Variants of a minibinder against dihydropteroate synthase

The binder covers two stretches of β-strand on dihydropteroate synthase, a bacterial enzyme of folate synthesis, together with the helices and loops that flank them. The target comes from the Terrabacteria group, and the sequence here may represent only one domain. All structures and outcomes are computed, so each verdict reflects how a prediction sees the interface and none is an experimental measurement.

Target sequence: MATVAAEYNIPCILMHNREEKPYTNLMKDVLEDLIESINIALDAGVKRENIILDPGIGFAKSYEENLIVMNNLEKIVKMGYPVLLATSRKSMIGFALDLPVTKRLEGTIATTVMGIMKGCKIIRVHDIVENKRACIMTDKILKMK

Starting binder, 63 residues: RPPRLRVAEFRDADGEKVALFDVGLPRPILEVEPGDRVEVIEDDEGFLIRVNGRPELVTYYNR

The predicted pose of the binder on its target:
């Protein structure tokens, strides 16, 4: 997969996940895991300008760990790469609100807006019209002095 | 002219409609037009998106 991104000079998203290895300090470990992934991609010839990071909400993280990552997204943004946030309808929202997948829209929008405000540059969602409107509104506000 | 909200809509590997919204990136993360053929190829290492047969976006799952 890394060689495809290098060969075609296309965007390469590095999503945080972890083998069954316990965290000792969640955010430090997430950042170190992402640094490792960045170095592997760079060593495979992926250009720095094509690297995008993804915190991997819902991967190798408990409910509380997902919330901590959401509240600390700026630390990932500060690594100097664009960040993609993919939270749409995920179990983190369902557990927080006690709601089934079909009723997670408002929770999804809240995480979408929070991600944009913390500096995420890409959002992946299912509820297209609703999240597009939320993104447009947030962007218009953030461009004001 | 500053970048506008750019939207790429497609079906993922499970057939679910998804969208990527990018906000102010220097280059679009993904461009899809009506009529484009989009393929999502997923394995245990990540997924690849092809548009009209050309690789356009790759995701790697960290181990």
């Amino acid at each position: 997969m890394a060689t495809v991104a290098a060969e075609y000079n296309i965007p390469c998203i590095l999503m945080h996940n972890r083998e069954e290895k316990p965290y000792t300090n969640l955010m430090k470990d997430v950042l170190e895991d992402l640094i490792e992934s960045i170095n592997i991609a760079l060593d495979a010839g992926v250009k720095r300008e094509n690297i995008i990071l993804d915190p991997g909400i819902g991967f190798a993280k408990s409910y509380e760990e997902n919330l901590i990552v959401m509240n600390n997204l700026e630390k990932i943004v500060k690594m100097g790469y664009p960040v993609l946030l993919a939270t749409s309808r995920k179990s983190m929202i369902g557990f927080a609100l006690d709601l089934p997948v079909t009723k997670r829209l408002e929770g999804t929008i809240a995480t979408t807006v929070m991600g944009i405000m913390k500096g995420c540059k890409i959002i992946r969602v299912h509820d297209i019209v609703e999240n597009k409107r939320a993104c447009i509104m947030t962007d218009k506000i953030l461009k004001m002095k | 002219r500053p970048p506008r909200l750019r939207v790429a809509e497609f079906r993922d590997a499970d057939g679910e409609k998804v969208a990527l919204f990018d906000v102010g990136l220097p280059r679009p993360i993904l461009e899809v037009e009506p009529g484009d053929r989009v393929e999502v190829i997923e394995d245990d290492e990540g997924f690849l998106i092809r548009v009209n047969g050309r690789p356009e976006l790759v995701t790697y799952y960290n181990r």

The binder's second strand makes backbone hydrogen bonds to target Lys121, Ile123 and Val125, while its fifth strand pairs with target Pro11, Ile13 and Met15. Its first strand lies against the target helix bearing Ile128, Lys132 and Cys135. Each mutant is built on and compared with the reference, the best design so far, which is initially the starting binder.

1. Changing binder leucine 5 to phenylalanine and aspartate 22 to lysine is computed to be strongly unfavorable. Leu5 rests against target Lys132, Cys135 and Ile136, whereas Phe5 only grazes Lys132, which suggests that the ring fits poorly against this helix. Position 22 has little contact in either form, but its charge reversal near target Lys121 may share the blame.

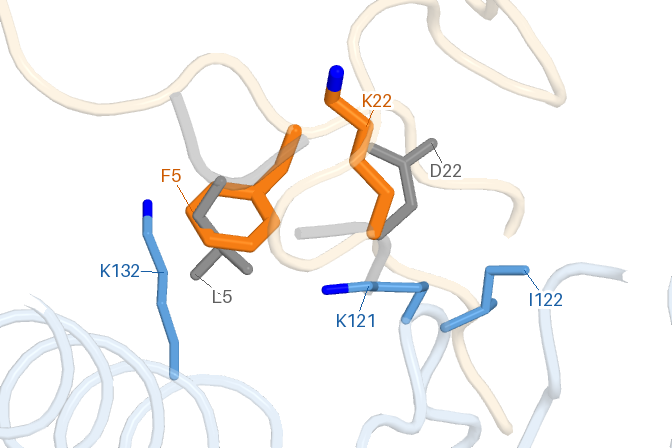
Leucine 5 to phenylalanine and aspartate 22 to lysine near target Lys121, Ile122 and Lys132, with the old binder overlaid on the new pose, old side chains gray, new ones orange and target residues blue. The close-ups each come from a single predicted structure, whose polar contacts are dashed; the description keeps to bonds found in a majority of the models.

2. With tyrosine 60 to phenylalanine and tyrosine 61 to histidine, predicted affinity falls. Phe60 keeps the strand pairing and the packing against target Met1, Ala2, Cys12 and Leu14, but lacks the hydroxyl that bonds to the Met1 and Ala2 backbone. His61 still meets target Met15, with a smaller, more polar ring. The loss cannot be assigned to either swap.

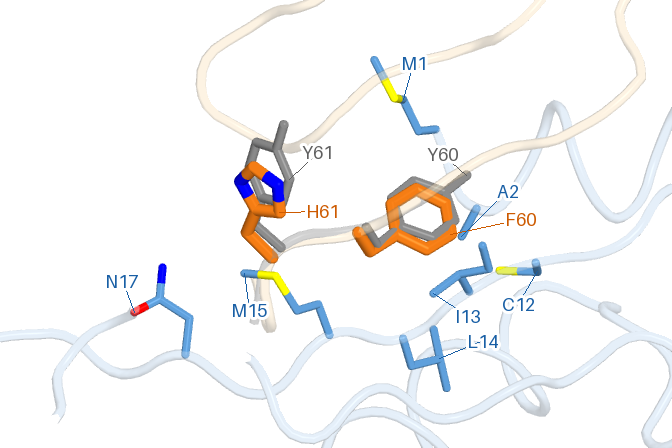
Tyrosine 60 to phenylalanine and tyrosine 61 to histidine, with target Met1, Ala2 and Cys12 through Met15.

3. The mutant combining proline 3 to tryptophan and glutamate 56 to phenylalanine is predicted to bind worse. Pro3 scarcely reaches the target, while Trp3 lies against target Lys121 and hydrogen bonds to Asp139. Position 56 stays marginal. Elsewhere, binder Val7 loses target Lys132 and binder Ile29 loses target Ile13, so the new contacts may come at the expense of existing packing.

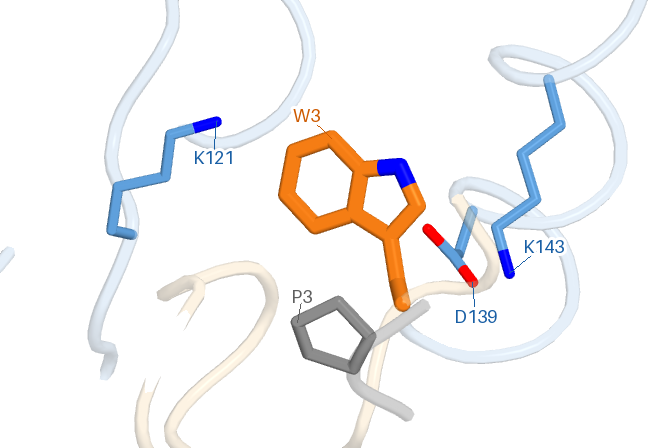
Proline 3 to tryptophan near target Lys121, Asp139 and Lys143, with the old binder overlaid on the new pose.

4. Swapping isoleucine 41 to leucine and tyrosine 61 to tryptophan leaves predicted affinity about the same. Position 41 gives up only a glancing contact with target Met1, and Trp61 sits on target Met15 as the tyrosine does. Another large aromatic ring seems acceptable there, but neither swap is kept.

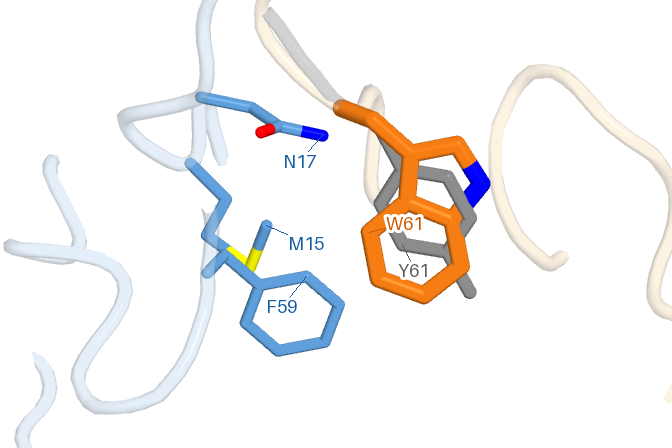
Tyrosine 61 to tryptophan beside target Met15, Asn17 and Phe59.

5. On its own, glutamate 56 to valine is predicted to destabilize the complex. Both side chains merely brush target Ile10 and Pro11, so the contacts do not explain the result. The starting binder remains the reference.

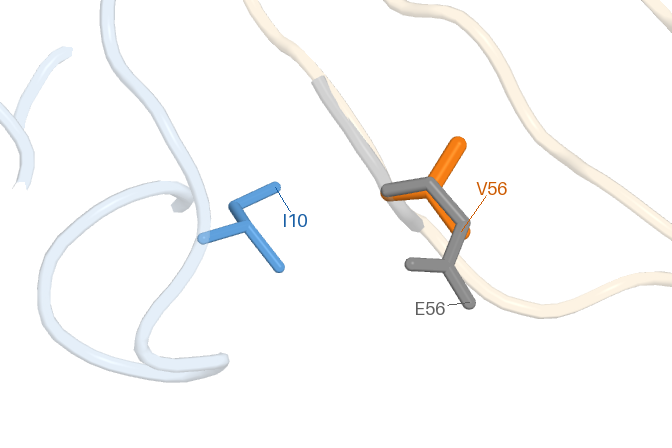
Glutamate 56 to valine next to target Ile10.

6. Glycine 46 to tryptophan with phenylalanine 47 to valine comes out ahead in the prediction. Both old residues, on the fourth strand, skim target Met1, and neither replacement holds a steady target contact in this model. Binder Val58 also loses its packing on Met1. The benefit may lie within the binder's own fold, since the contacts offer no explanation. Both swaps pass into the new reference.

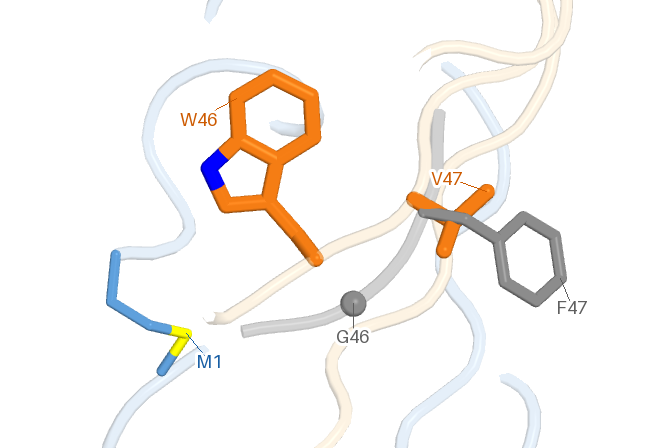
Glycine 46 to tryptophan and phenylalanine 47 to valine, shown with target Met1.

7. Phenylalanine 21 to isoleucine together with leucine 57 to glutamate is computed to be roughly neutral. Ile21 keeps the backbone bond to target Ile123 and trades packing on Ile123 and Ile128 for Cys135. Glu57 retains target Ile13 but loses Pro11. Binder Leu5 also slips off target Lys132, and the salt bridge from binder Asp12 to target Arg124 disappears. The reference stands.

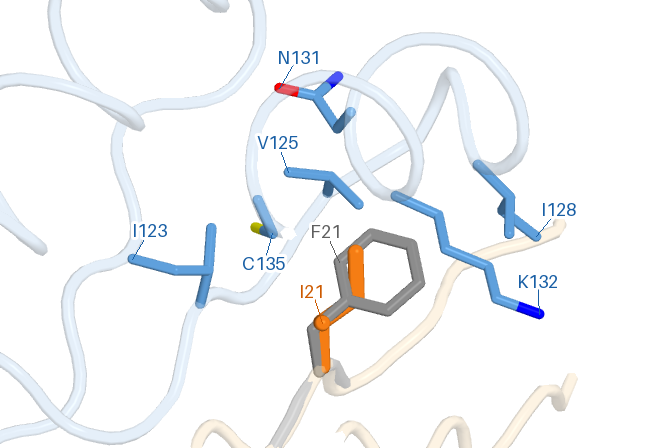
Phenylalanine 21 to isoleucine among target Ile123, Val125, Ile128 and Cys135.

8. When phenylalanine 21 to isoleucine is made alone, predicted affinity rises. Ile21 again sits among target Val125, Asn131, Lys132 and Cys135, this time with no losses elsewhere. A compact, branched side chain probably suits this groove between strand and helix better than a flat ring does. The comparison also implies that Glu57 cancels the gain in mutant 7. Ile21 joins the reference.

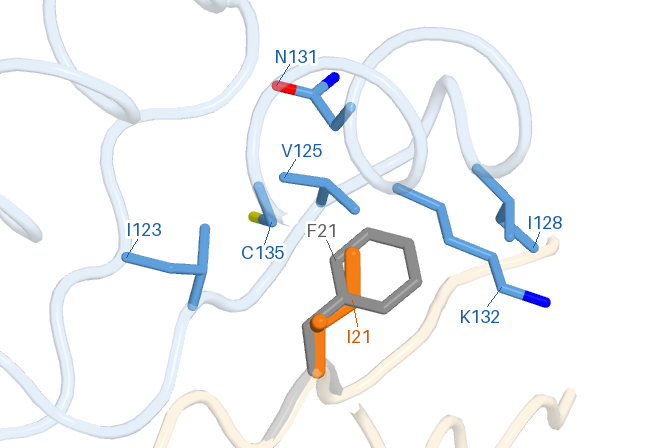
Phenylalanine 21 to isoleucine as a single swap, with target Val125, Asn131, Lys132 and Cys135.

9. The pair glutamate 56 to asparagine and leucine 57 to lysine is predicted to bind far worse. Position 56 remains peripheral, but Lys57 loses target Pro11, and binder Tyr60 no longer packs against target Met1, Ala2 and Cys12. New hydrogen bonds elsewhere, including binder Glu16 to target His126, apparently cannot make up for a less well seated fifth strand.

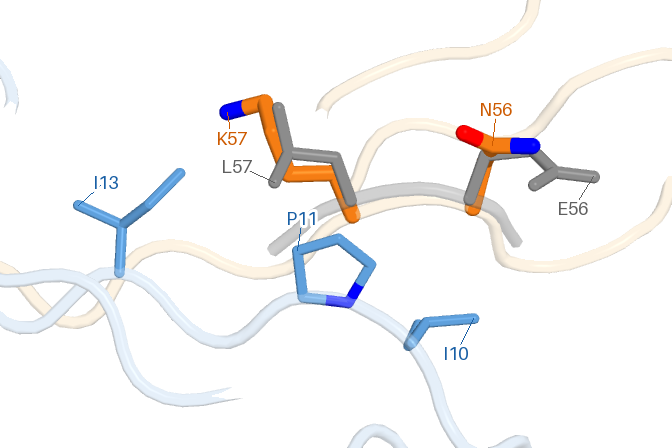
Glutamate 56 to asparagine and leucine 57 to lysine beside target Ile10, Pro11 and Ile13.

10. Glutamate 9 to tyrosine plus valine 23 to aspartate comes out about level in the prediction and is not kept. Tyr9 touches target Ile128 as the glutamate does. Asp23 preserves the backbone bond to target Lys121, but gives up packing on Ile116, Cys135 and Asp139 and puts a negative charge near Asp139. That looks costly, so Tyr9 or a new contact between binder Asp22 and target Ile122 may compensate.

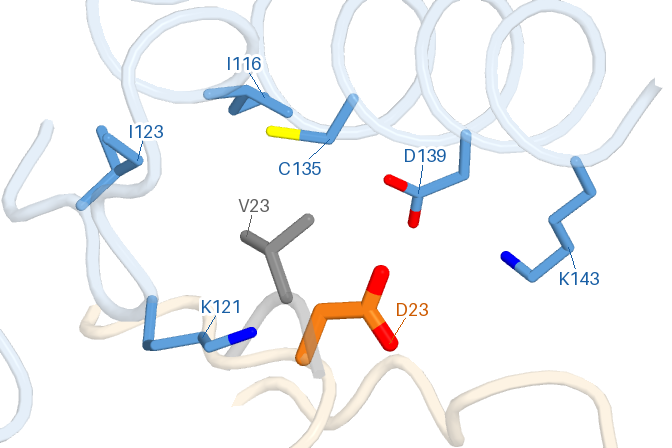
Valine 23 to aspartate among target Ile116, Lys121, Cys135 and Asp139.

11. With leucine 20 to arginine and isoleucine 29 to tyrosine, predicted affinity falls sharply. Arg20 exchanges target Ile122 for Leu84 and brings its positive charge close to target Arg124. Tyr29 keeps target Ile52 and Ile122 but shifts from Ile13 to Pro11. Charge repulsion and excess bulk on this hydrophobic face are both plausible causes.

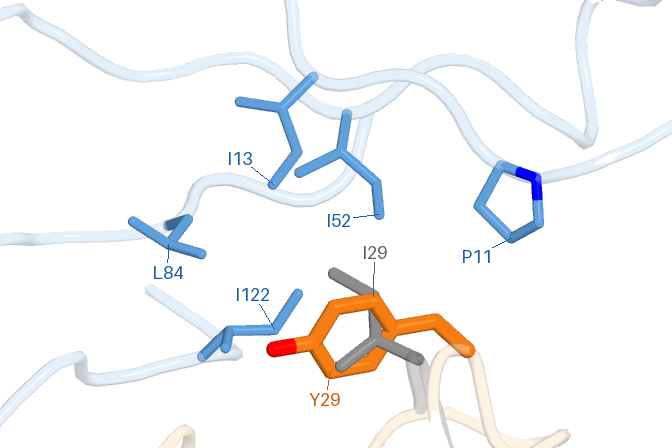
Isoleucine 29 to tyrosine with target Pro11, Ile13, Ile52 and Ile122.

12. Changing leucine 48 to valine and leucine 57 to tyrosine is predicted to destabilize the complex greatly. Position 48 has only faint contact either way. Tyr57 loses target Pro11, and binder Tyr60 again loses its packing on target Met1, Ala2 and Cys12. Glutamate, lysine and tyrosine at 57 all forfeit Pro11, which suggests that leucine's shape matters along with its hydrophobicity.

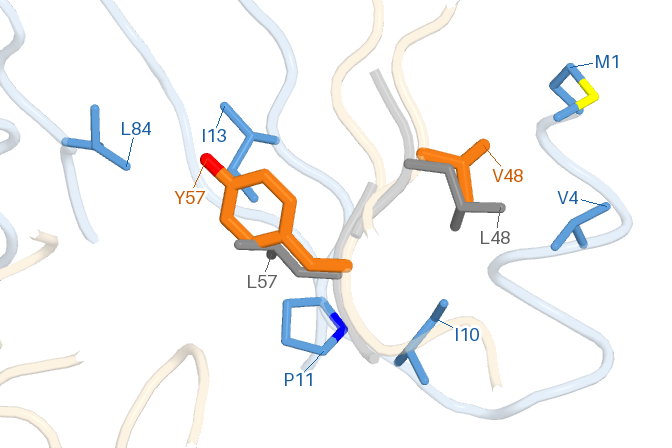
Leucine 48 to valine and leucine 57 to tyrosine near target Met1, Val4, Pro11 and Ile13.

13. Asparagine 62 to serine makes little difference to predicted binding. The shorter side chain loses the hydrogen bond to target Asn17 and finds no steady partner, while binder Leu20 loses target Ile122. The Asn17 bond seems to be worth little, perhaps because water can replace it. The reference keeps Asn62.

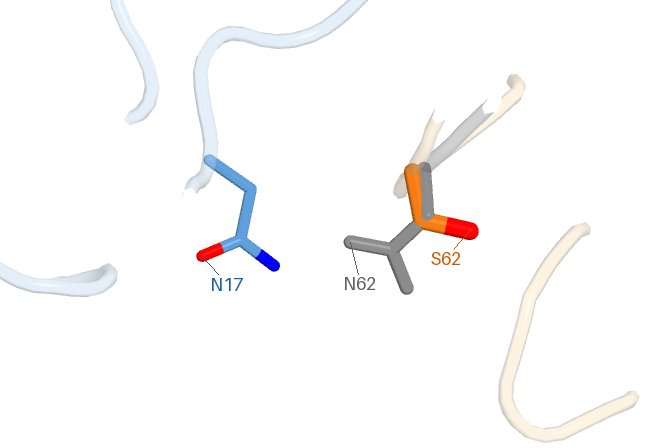
Asparagine 62 to serine beside target Asn17.

14. The mutant with tryptophan 46 to methionine and arginine 63 to phenylalanine is predicted to bind about as well as the reference, which stays unchanged. Met46 only grazes target Val4. Phe63 gives up the salt bridge to target Glu36, keeps Ser37 and Ile40, and adds Met1, Ala2, Leu14 and Ala41. This may be an even trade of charge pairing for hydrophobic packing.

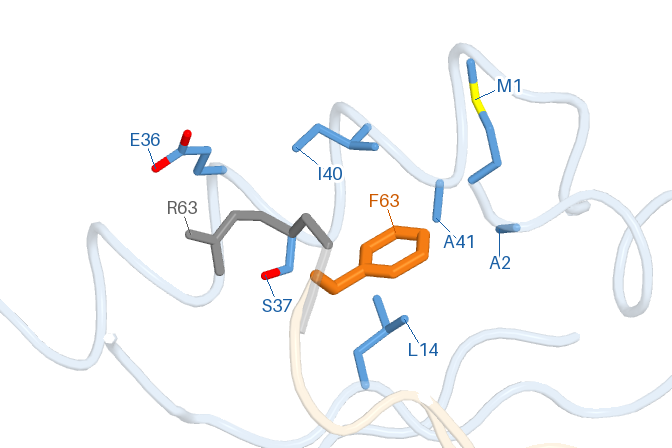
Arginine 63 to phenylalanine among target Met1, Leu14, Glu36, Ser37 and Ile40.

15. Isoleucine 29 to methionine with tyrosine 61 to glutamate comes out behind in the prediction. Met29 adds target Pro11 and Leu84 to the isoleucine's contacts, and Glu61 stays on target Met15 while gaining a backbone hydrogen bond to Asn17. However, binder Val58 loses target Cys12 and binder Tyr60 loses target Met1 and Ala2. Looser packing along the fifth strand may outweigh the additions.

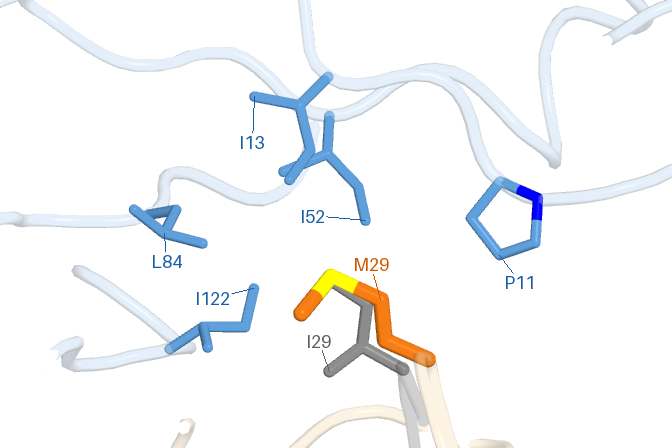
Isoleucine 29 to methionine with target Pro11, Ile13, Ile52, Leu84 and Ile122.

16. Glutamate 16 to glutamine is computed to be about neutral and is not carried forward. The glutamate lies just within reach of target Arg89 and His126, and the glutamine settles against His126. Neither the charge nor the closer contact appears to matter much here.

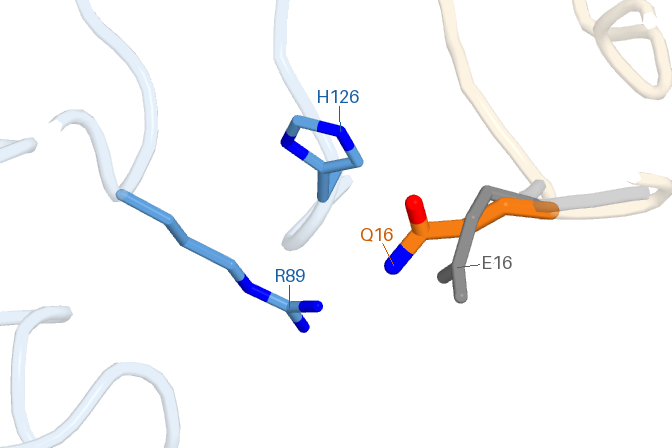
Glutamate 16 to glutamine near target Arg89 and His126.

17. Alanine 19 to tryptophan combined with proline 55 to phenylalanine falls far behind in the prediction. The binder can no longer be placed reliably, so new contacts cannot be read. In the reference, Ala19 pairs with the backbone of target Val125 and touches Ile128, while Pro55 rests on target Tyr8. Tryptophan may be too large for the alanine's space, though replacing the proline could also contribute.

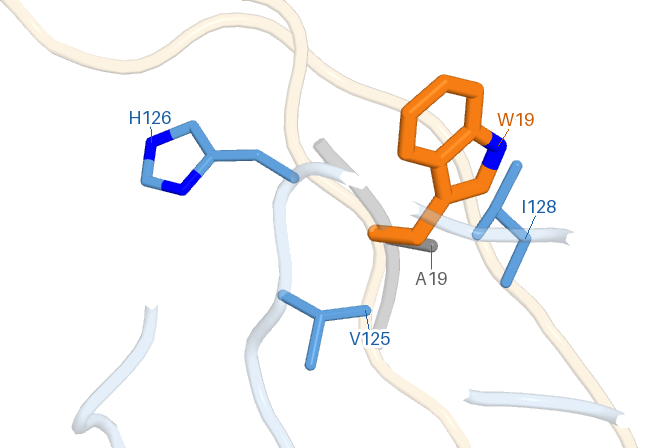
Alanine 19 to tryptophan with target Val125, His126 and Ile128.

18. Swapping proline 3 to glutamine and isoleucine 21 to aspartate is computed to be highly unfavorable, and the pose is again too uncertain to interpret. Pro3 has no steady target contact in the reference, whereas Ile21 fills the groove by target Val125 and Cys135. The cost of burying a carboxylate there is the likelier cause, although the swaps are not tested separately.

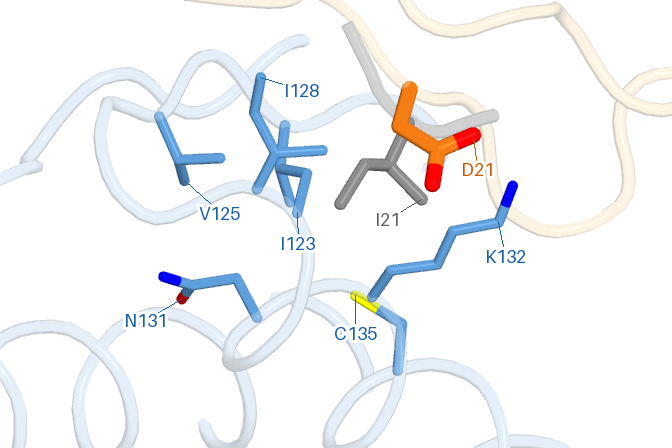
Isoleucine 21 to aspartate with target Ile123, Val125, Lys132 and Cys135.

19. Leucine 5 to valine together with tyrosine 60 to valine is predicted to stabilize the complex. Val5 keeps target Cys135 and Ile136. Val60 retains the backbone bonds to target Ile13 and Met15 and the packing on Leu14, but sheds the tyrosine's contacts with Cys12 and the target's N-terminus. Binder Arg4 gains a salt bridge to target Asp139, and binder Ile21 gains packing on target Ile123. Valine's preference for strands may help at either position, and both swaps are kept.

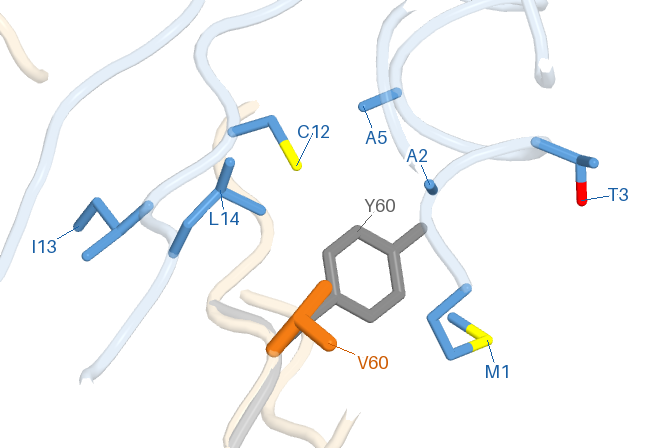
Tyrosine 60 to valine beside target Met1, Ala2, Cys12, Ile13 and Leu14.

Mutant 19 is the best design of the series and is predicted to bind far better than the start, with a confidently modelled interface. It differs from the start by Val5, Ile21, Trp46, Val47 and Val60.

Final sequence: RPPRVRVAEFRDADGEKVALIDVGLPRPILEVEPGDRVEVIEDDEWVLIRVNGRPELVTVYNR

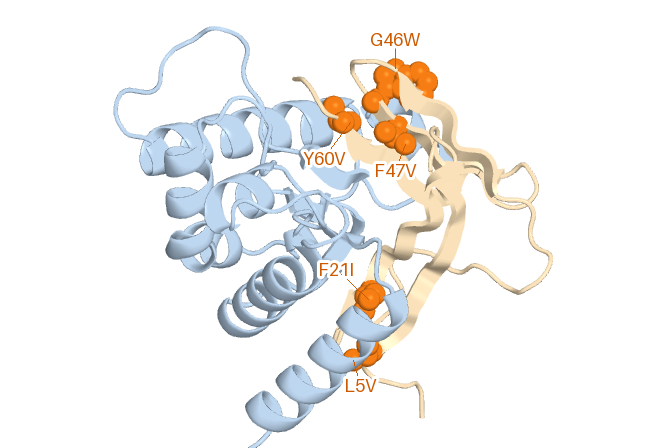
The whole final complex, with the target pale blue, the binder pale orange and the side chains that differ from the start as orange spheres.

The predictions favor a binder that pairs with both target strands: binder positions 19, 21 and 23 with target Val125, Ile123 and Lys121, and binder positions 58 and 60 with target Pro11, Ile13 and Met15. Around those backbone bonds they favor compact hydrophobic side chains. The clearest cases are isoleucine at 21, between the target's strand and helix, and leucine at 57, over target Pro11 and Ile13.

Paired swaps give weaker support for a small aliphatic residue at binder position 5, alanine at 19, leucine at 20, isoleucine at 29 and a large aromatic at 61. Valine serves at 60, at least alongside Val5, so the tyrosine's ring and hydroxyl are not essential. Binder Glu56 and the combination of Trp46 and Val47 are favored for reasons the contacts leave open, while positions 16, 62 and 63 tolerate the alternatives tried.

The predictions argue against charges at binder positions 20, 21 and 57, and against bulky rings at 5, 19, 29 and 57, though most of that evidence also comes from double mutants. Extra contacts alone are a poor guide, since several mutants that gain them lose packing elsewhere and are predicted to bind worse.